Design review of a minibinder against a bacterial replication-relaxation family protein

The target is a replication-relaxation family protein from bacteria.

Target sequence: MLSNHAKCSHRDKELFRLLESHGALSTDQIKFLLFPSTCLRIVQRRLKKLTESGRIRRERISIDEPYYYYATKKPGQLEHVLGVSWIYTWVRLSLNDSISLHNFDREVTYKTLRPDAFIGVKGTWSNLFTFFFAEFDIIESGHDFGEKVKRYCEYFSSGAYLNQWWVPLAKRFPIIRVVTTGNVKKLGERIARANTHNLEFQVFSLKQVKEECINGTGSSRSLRA

Starting binder sequence: MSREEKKKEFVKLYRELMKVLEEVDKNGEEGFEENMEKMVEILLKILELGDEETQKEIKEDYNFNDFESILELMVDLLAIVFEIEEEEKKK

Predicted structure:
């Protein structure tokens, strides 16, 4: 039993897979997803050991900021990559025995629409699907999110979505989940003014997402299949 | 003690060890020596679950008077916890 001390674990291998598929994860995300029962200091030291051995890489923006980890290549647009990976973490922590994650497709393109992610959640016993488009909005980017809302409305009203694989499984047009670094109320008002087709937008702050992940609850009511 | 009983005791002791470490992280310098003594006591109980050769090897490879070395041992023991957890999933 104790003679196995220092071996690479299955969770280390899953970490490598997640870093490749999501680009980057922060320390807290890694703990939540892979090491939930392990205290933070031990997770940090394991990650340091993996970094020193060359299995993963890490950086931080400043001495006062936590590390983020990536596999072999540092992602471009780190804030956006981490933001979308927080959406993934949030979805994973929202799952329970009644719902499972069917897909989390990053950076998909649907004609003129480029959601940051497309997410499918399946009821374990009902076989009913709920689909989401996910957007990570960085207030400092200067982009007008109202234009993105118009693109969603055009995608819906034109019927361009109707040939997608998920349409026969869907009860409705996907809910558009928006996570912002900015003011939720202001963004919600901007969305409402541009939402000519009454699509369902749900707006959250990145702070809310992180807090829900810390509390281990995730909003299961938003993911109901 | 059976092999299955040793696995359960190992996980229990490891969780106790993590709780003491969390107290160290909360309290900083307050009670550090007392908490470090508790961590060493728990680690020695964990070592008793292994054979004598393994116990000797670990005591030679790690410095139980050095907090950083104790943390390194905790990290190295983590793989055993995960292996036990994977075995439980297959049942």
């Amino acid at each position: 039993m104790l003679s196995n001390h220092a071996k690479c674990s299955h969770r280390d291998k899953e970490l490598f897979r997640l870093l490749e598929s999501h680009g980057a994860l922060s320390t807290d995300q890694i703990k939540f997803l892979l090491f939930p029962s392990t205290c933070l200091r031990i997770v940090q030291r394991r990650l340091k050991k993996l970094t020193e051995s060359g299995r993963i890489r890490r950086e931080r923006i400043s001495i006062d900021e936590p590390y983020y980890y990536y596999a072999t290549k540092k992602p471009g647009q780190l804030e956006h990559v981490l933001g979308v990976s927080w959406i993934y973490t949030w979805v994973r922590l929202s799952l329970n025995d009644s719902i499972s994650l069917h897909n989390f497709d990053r950076e998909v393109t649907y004609k003129t629409l480029r959601p940051d992610a497309f997410i499918g959640v399946k009821g374990t016993w009902s076989n009913l699907f709920t689909f989401f488009f996910a957007e990570f909005d960085i207030i400092e980017s200067g982009h007008d999110f109202g234009e993105k809302v118009k693109r969603y409305c055009e995608y819906f009203s034109s019927g361009a979505y109707l040939n997608q694989w998920w349409v026969p499984l869907a009860k409705r047009f996907p809910i558009i989940r928006v996570v912002t670094t900015g003011n939720v109320k202001k963004l919600g008002e901007r969305i409402a003014r541009a939402n000519t087709h009454n699509l369902e937008f749900q707006v959250f702050s990145l702070k809310q997402v992180k807090e829900e992940c810390i509390n281990g609850t995730g909003s299961s009511r938003s993911l109901r299949a | 003690m059976s092999r299955e009983e040793k696995k359960k005791e190992f996980v229990k002791l490891y969780r106790e060890l993590m709780k003491v470490l969390e107290e160290v992280d909360k309290n900083g310098e307050e009670g550090f020596e007392e908490n470090m003594e508790k961590m060493v006591e728990i680690l020695l109980k964990i070592l008793e679950l292994g054979d004598e050769e393994t116990q000797k090897e670990i005591k030679e490879d790690y410095n139980f008077n050095d907090f950083e070395s104790i943390l390194e041992l905790m990290v190295d023991l983590l793989a055993i916890v995960f292996e036990i957890e994977e075995e439980e999933k297959k049942k």

All structures and binding effects described here are computed predictions, and none is an experimental measurement.

The first candidate carries D25E, which is predicted to make it bind the target worse than the template, meaning the best design so far and here the starting sequence. On the binder's first helix, D25 rests against target R41 and forms a salt bridge with it. Glutamate keeps both interactions, but binder L21 loses contact with R41 while binder E68 gains a salt bridge to it. The extra methylene may shift the arginine into a less favorable position. D25 stays.

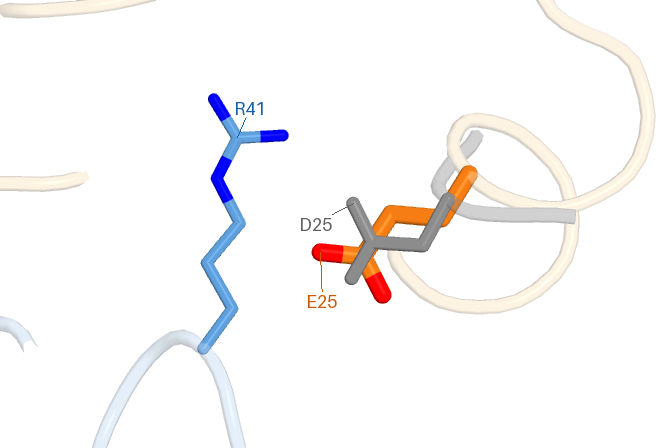
Binder substitution D25E is shown beside target R41, with the old side chain in gray, the new one in orange and the target residue in blue. Only one of the repeated predictions is pictured each time, with dashes for its possible hydrogen bonds; the text counts only contacts that most of the models share.

The next candidate pairs E22G with I80H, and predicted affinity goes down. Glycine gives up the contact that E22 makes from the first helix to target C39. On the fourth helix, I80 lies against target M1, L2, N4 and H5, whereas histidine hydrogen-bonds to the M1 backbone and touches L2 and K7. The cost could come from the altered packing, from glycine's poor helix propensity, or from both. Neither substitution is kept.

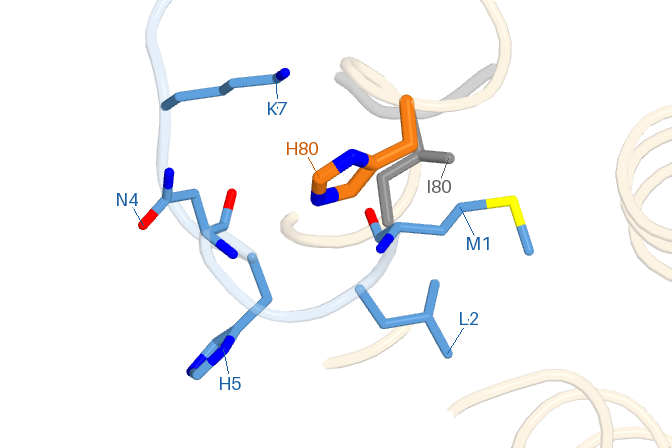
Binder substitution I80H is shown with target M1, L2, N4, H5 and K7.

For R15Q, the modelled outcome against the template is a wash. Neither arginine nor glutamine holds a steady contact with the target from this first-helix position, which probably explains why removing the charge matters so little. The template keeps R15.

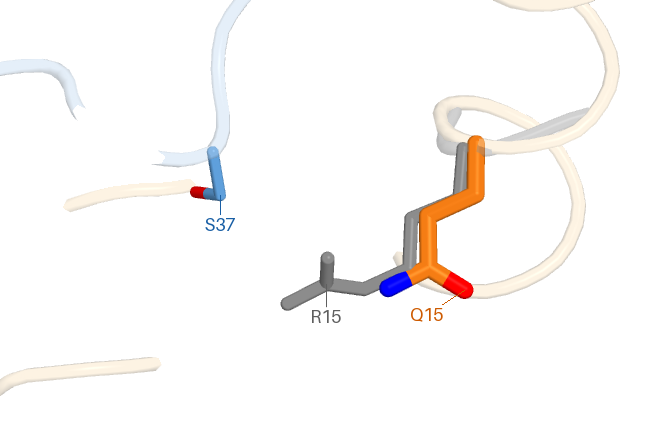
Binder substitution R15Q is shown with target S37.

The computed verdict on L21M with L71F is reduced binding. Binder L21 sits against target C39, R41 and I42, and methionine retains only R41. On the fourth helix, phenylalanine keeps the contacts of L71 with target R41 and R45 and adds I42. Nearby, binder M18 trades target C39 for I42, and binder E72 gains a salt bridge to target R45. The leucines seem to fit this patch better than their replacements, though the loss cannot be assigned to either position. Both leucines remain.

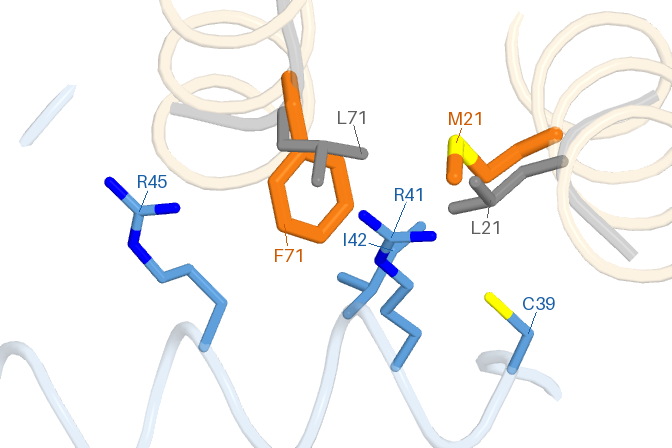
Binder substitutions L71F and L21M are shown with target C39, R41, I42 and R45.

E68D is predicted to leave complex formation essentially unaffected. Binder E68, on the fourth helix, forms a salt bridge with target R45, and aspartate does the same. This pairing appears to tolerate either length of acid, and the template is unchanged.

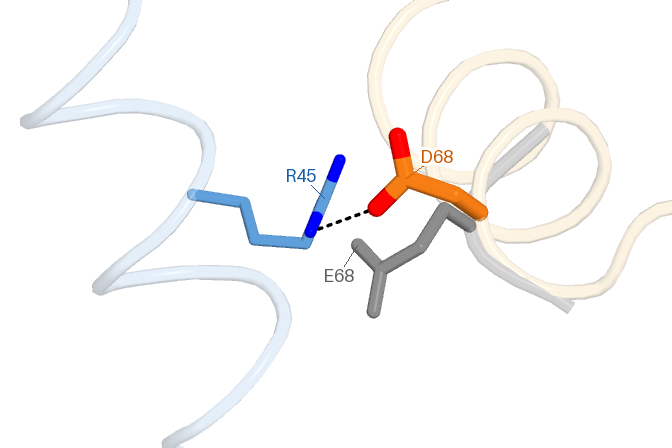
Binder substitution E68D is shown beside target R45.

Together, K7W, T54F, D76T and I80S are predicted to make the binder engage the target far worse. In the template, binder K7 only grazes target M1, T54 touches target L2, and I80 covers the target's N-terminal stretch. Binder D76 lies against target H5 and A6, shares a backbone hydrogen bond with A6 and forms a salt bridge with K49. The candidate cannot be placed reliably on the target, so its contacts are unknown. Losing the charge at 76 and the hydrophobic side chain at 80 is a plausible cause, but the added aromatics may also contribute. The set is dropped.

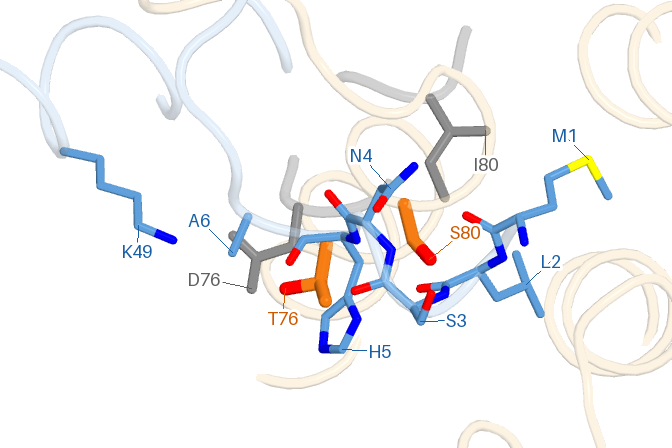
Binder substitutions I80S and D76T are laid onto the template's pose beside target M1, L2, S3, N4, H5, A6 and K49.

With F82W, computed affinity goes down. Binder F82, on the fourth helix, rests against target S9, R11 and F35, and tryptophan reaches the same residues. Elsewhere, binder E85 gains a hydrogen bond to target S37, while binder L21 and I80 lose target C39 and N4, respectively. The larger ring may nudge the rest of the interface out of position. The substitution is not adopted.

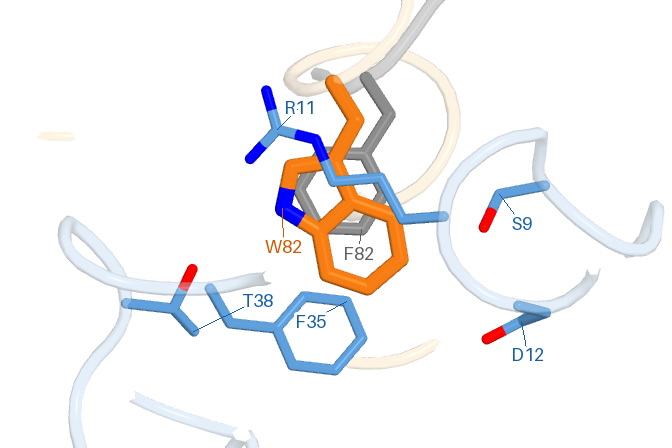
Binder substitution F82W is shown with target S9, R11, D12, F35 and T38.

The predicted outcome for M18E with F82A, relative to the template, is about even. Glutamate preserves the methionine's contacts from the first helix to target T38 and C39 and adds a hydrogen bond to the C39 backbone. Alanine at 82 keeps target R11 but gives up S9 and F35. Binder L78 now reaches F35, and binder R15 touches target S37 and hydrogen-bonds to its backbone. The substitutions could each be neutral or could offset one another, and neither is carried forward.

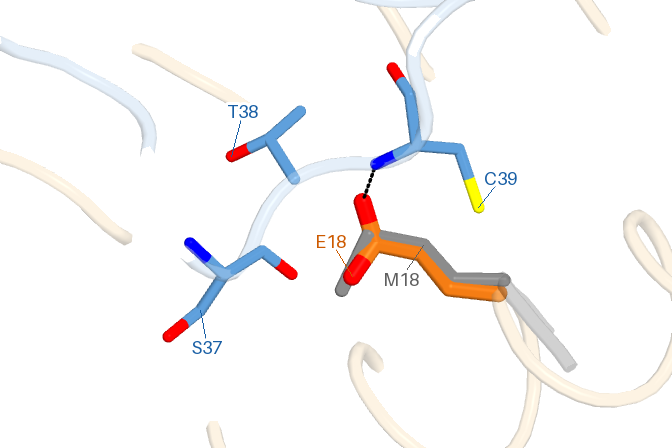
Binder substitution M18E is shown with target S37, T38 and C39.

The modelled verdict on E86D is improved binding. Near the end of the fourth helix, E86 leans on target H10, whereas aspartate forms a salt bridge with target R11. Binder L78 also gains target I42, and binder L21 loses target C39. The shorter side chain probably presents its carboxylate better to the arginine, so even a conservative change can switch partners. E86D enters the template.

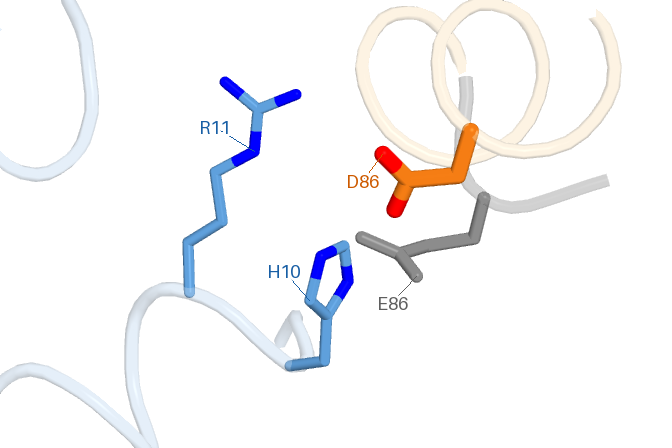
Binder substitution E86D is shown with target H10 and R11.

E22I is expected to disfavor complex formation. Binder E22 lies against target C39, which isoleucine only brushes. Binder D25 and F67 also stop packing against target R41, although binder M18 gains target I42. A side chain branched close to the backbone may lack the reach of glutamate, a reading consistent with the lost contact in the earlier glycine variant. E22 stays.

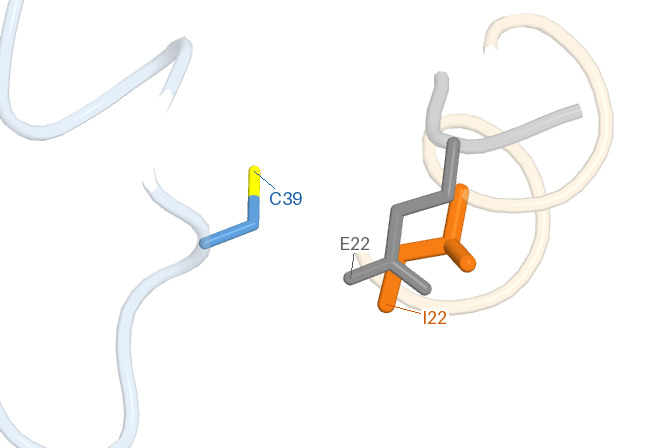
Binder substitution E22I is shown beside target C39.

M18N and A79I together give a candidate predicted to bind the target better. Asparagine keeps the contacts with target T38 and C39 and hydrogen-bonds to the C39 backbone, as glutamate does at this position. An exposed loop backbone is a natural partner for such polar groups. On the fourth helix, A79 touches target K7 and S9, while isoleucine touches K7 and R46. Binder L21, V75 and D76 gain contacts with target C39, K49 and L2, respectively. In exchange, binder F10 leaves target M1 and L2, and binder D25 no longer packs against target R41. The credit cannot be divided between the substitutions, and both enter the template.

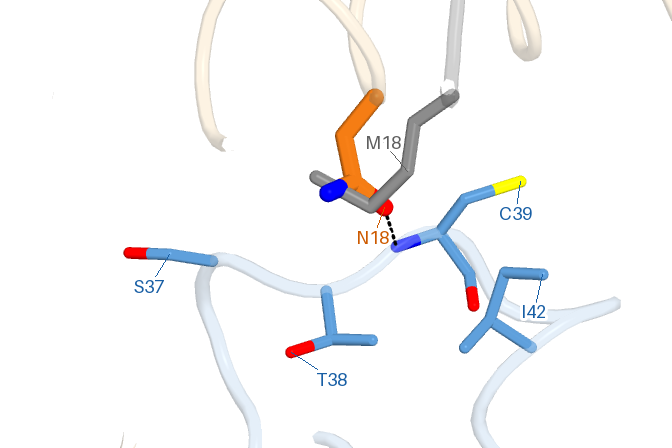
Binder substitution M18N is shown with target S37, T38, C39 and I42.

For M74V with D86S, predicted affinity falls sharply. In the template, binder M74 contacts target I42 and binder D86 pairs with target R11. No dependable bound arrangement emerges for the candidate. Valine is shorter than methionine and less comfortable in a helix, and serine cannot form a salt bridge, so separate parts of the interface may be weakened at once. M74 and D86 are retained.

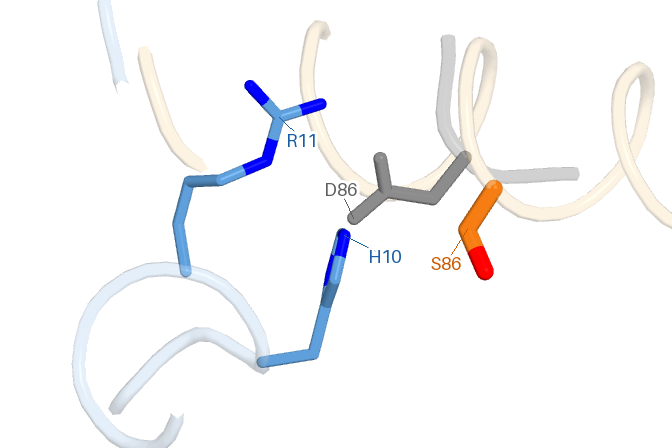
Binder substitution D86S is shown with target H10 and R11.

Against the template, the computed outcome for F82S is a gain. Phenylalanine at this stage touches target R11 and F35, and serine keeps only R11. Binder L78 takes over the F35 contact, while binder E83 settles against target S9 and hydrogen-bonds to the backbone of target H10. Removing the ring apparently lets its neighbors approach the target. That fits the predicted loss with tryptophan, and L78 also reaches F35 in the alanine candidate, although that candidate, with M18E and an earlier template, shows no net benefit. F82S is carried forward.

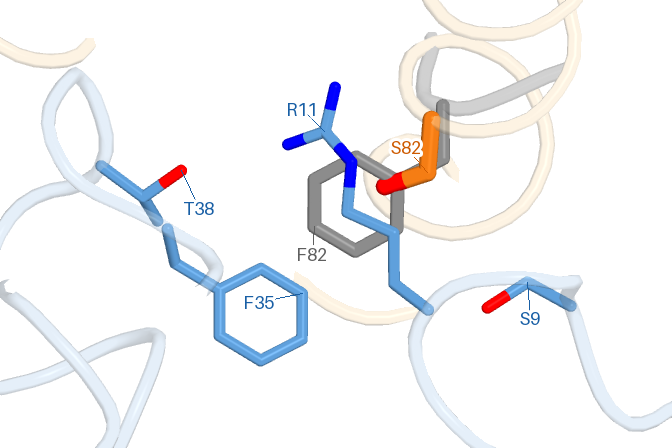
Binder substitution F82S is shown with target S9, R11, F35 and T38.

The predicted verdict on L71D is greatly reduced binding. Binder L71 lies against target R41 and R45, and with aspartate there the complex has no trustworthy geometry. An acid might look attractive beside arginines, but their side chains also offer long nonpolar stems. Leucine probably packs against those surfaces, where a short carboxylate would lose the packing and be costly to bury. This substitution stands alone, so it is direct evidence that the position matters in the predictions. L71 stays.

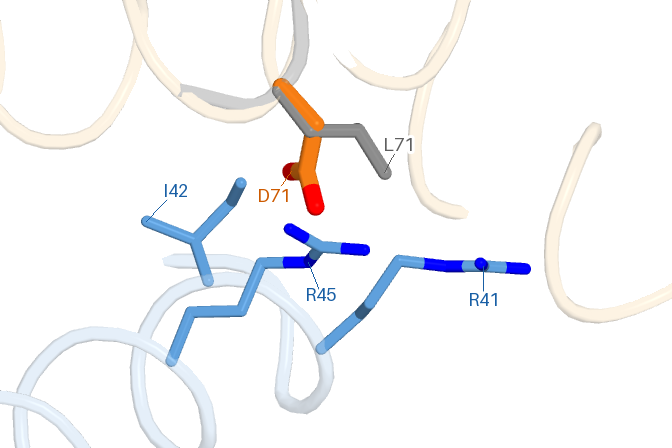
Binder substitution L71D is laid onto the template's pose beside target R41, I42 and R45.

D66N is expected to leave complex formation much as it is. The residue sits in a binder loop, and neither the acid nor the amide makes a lasting contact with the target. The template keeps D66.

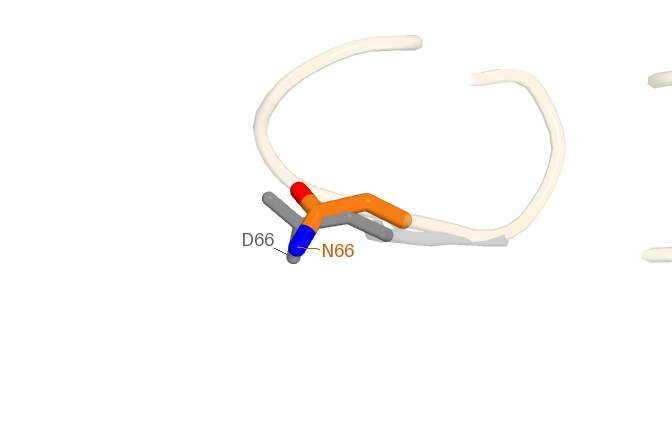
Binder substitution D66N is shown with no target residue near enough to be drawn.

The combination of L44E, E57Y, I79P and E83D is predicted to make the binder hold the target better. Position 44, on the second helix, has no steady target contact before or after. On the third helix, tyrosine packs against target M1, which E57 only skims. Proline at 79 exchanges the isoleucine's contact with target R46 for glancing approaches to S9, D12 and R46. Aspartate at 83 keeps the contact with target S9 and the hydrogen bond to the H10 backbone, but loses the bond to the H10 side chain. The tyrosine packing is a plausible contributor, yet no substitution is isolated, and proline, which usually strains a helix, may simply be tolerated. All four enter the template.

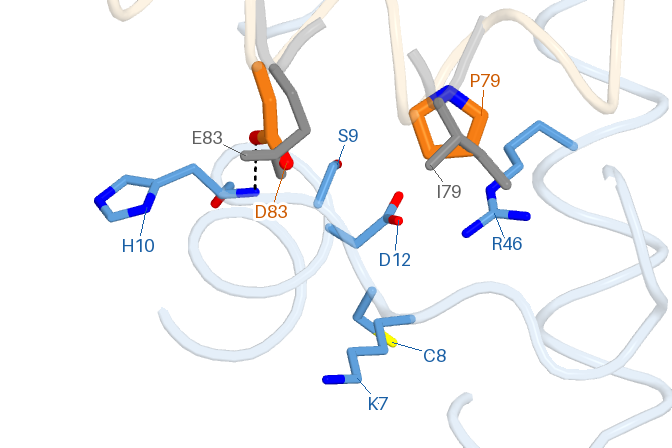
Binder substitutions E83D and I79P are shown with target K7, C8, S9, H10, D12 and R46.

With Y62L and D83Q, modelled affinity goes down. Binder Y62 reaches from a loop to target L2, and binder D83 holds target S9 and the H10 backbone. Neither replacement keeps a steady contact. Binder Y57 also loses target M1, and binder I58 and L77 lose target L2, while binder L21 gains target R41. The hydrophobic cluster around the target's N terminus seems to loosen along with the polar contact at 83, and either could account for the loss. The template is unchanged.

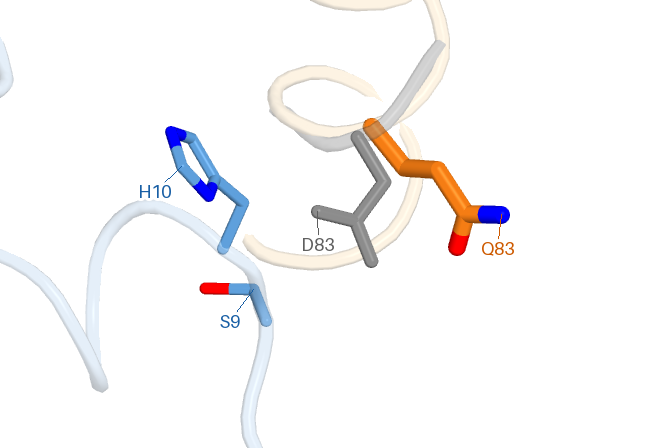
Binder substitution D83Q is shown with target S9 and H10.

E22W, E68D, V75Y and D76L together are predicted to strongly disfavor complex formation. In the template, binder E22 touches target C39, binder E68 and D76 form salt bridges with target R45 and K49, respectively, and binder V75 nestles among target I42, R45, R46 and K49. The candidate has no well-defined position on the target. Tyrosine may be too large for the valine's site, and leucine cannot pair with K49. E68D is a less likely cause, being neutral alone on an earlier template, while the effect of E22W is unknown. None is kept.

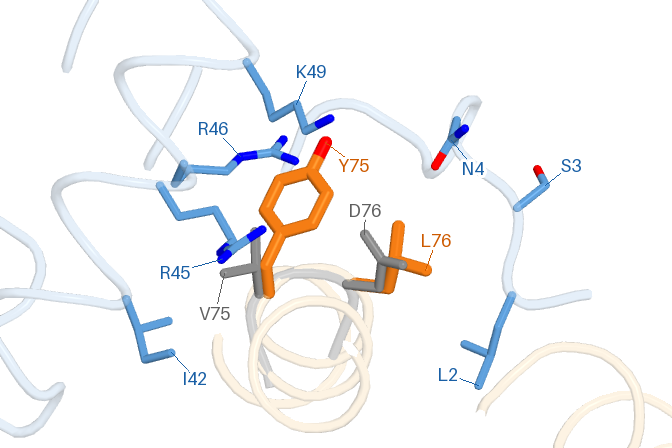
Binder substitutions V75Y and D76L are laid onto the template's pose beside target L2, S3, N4, I42, R45, R46 and K49.

The best design overall is the template carrying M18N, L44E, E57Y, A79P, F82S, E83D and E86D, with position 79 reached by way of isoleucine. It is predicted to bind far better than the starting design, and its interface is modelled with confidence.

Final binder sequence: MSREEKKKEFVKLYRELNKVLEEVDKNGEEGFEENMEKMVEILEKILELGDEETQKYIKEDYNFNDFESILELMVDLLPIVSDIEDEEKKK

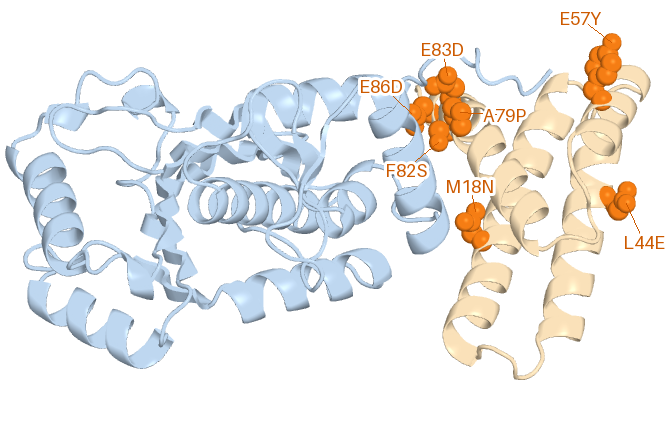
The whole final complex is shown with the target in pale blue, the binder in pale orange and the side chains that differ from the start as orange spheres.

The predictions favor a binder that lays aliphatic side chains against the target helix bearing R41, I42, R45 and R46. Binder L21, L71, M74, V75 and L78 supply this surface, with the clearest evidence for leucine at 71. Around it they favor acids matched to the target's basic residues: binder D25 with R41, E68 with R45, E72 and D76 with K49, and E85 and D86 with R11. Aspartate is preferred to glutamate at 25 and 86, while either serves at 68.

Along the target's loops, the favored design offers short polar side chains to the backbone, with binder N18 at target C39 and binder D83 at target H10. It also keeps E22 within reach of target C39 and uses a small serine at 82. Binder T54, Y57, I58, Y62 and L77 give target M1 and L2 a largely nonpolar surface to rest on. Support for that cluster, and for positions 18 and 83, comes only from combined substitutions.

The predictions argue against aspartate at 71, a large aromatic at 82 and isoleucine at 22. They also disfavor combinations that resize binder M74 or V75 while removing an acid that pairs with the target, or that strip contacts from the target's N terminus.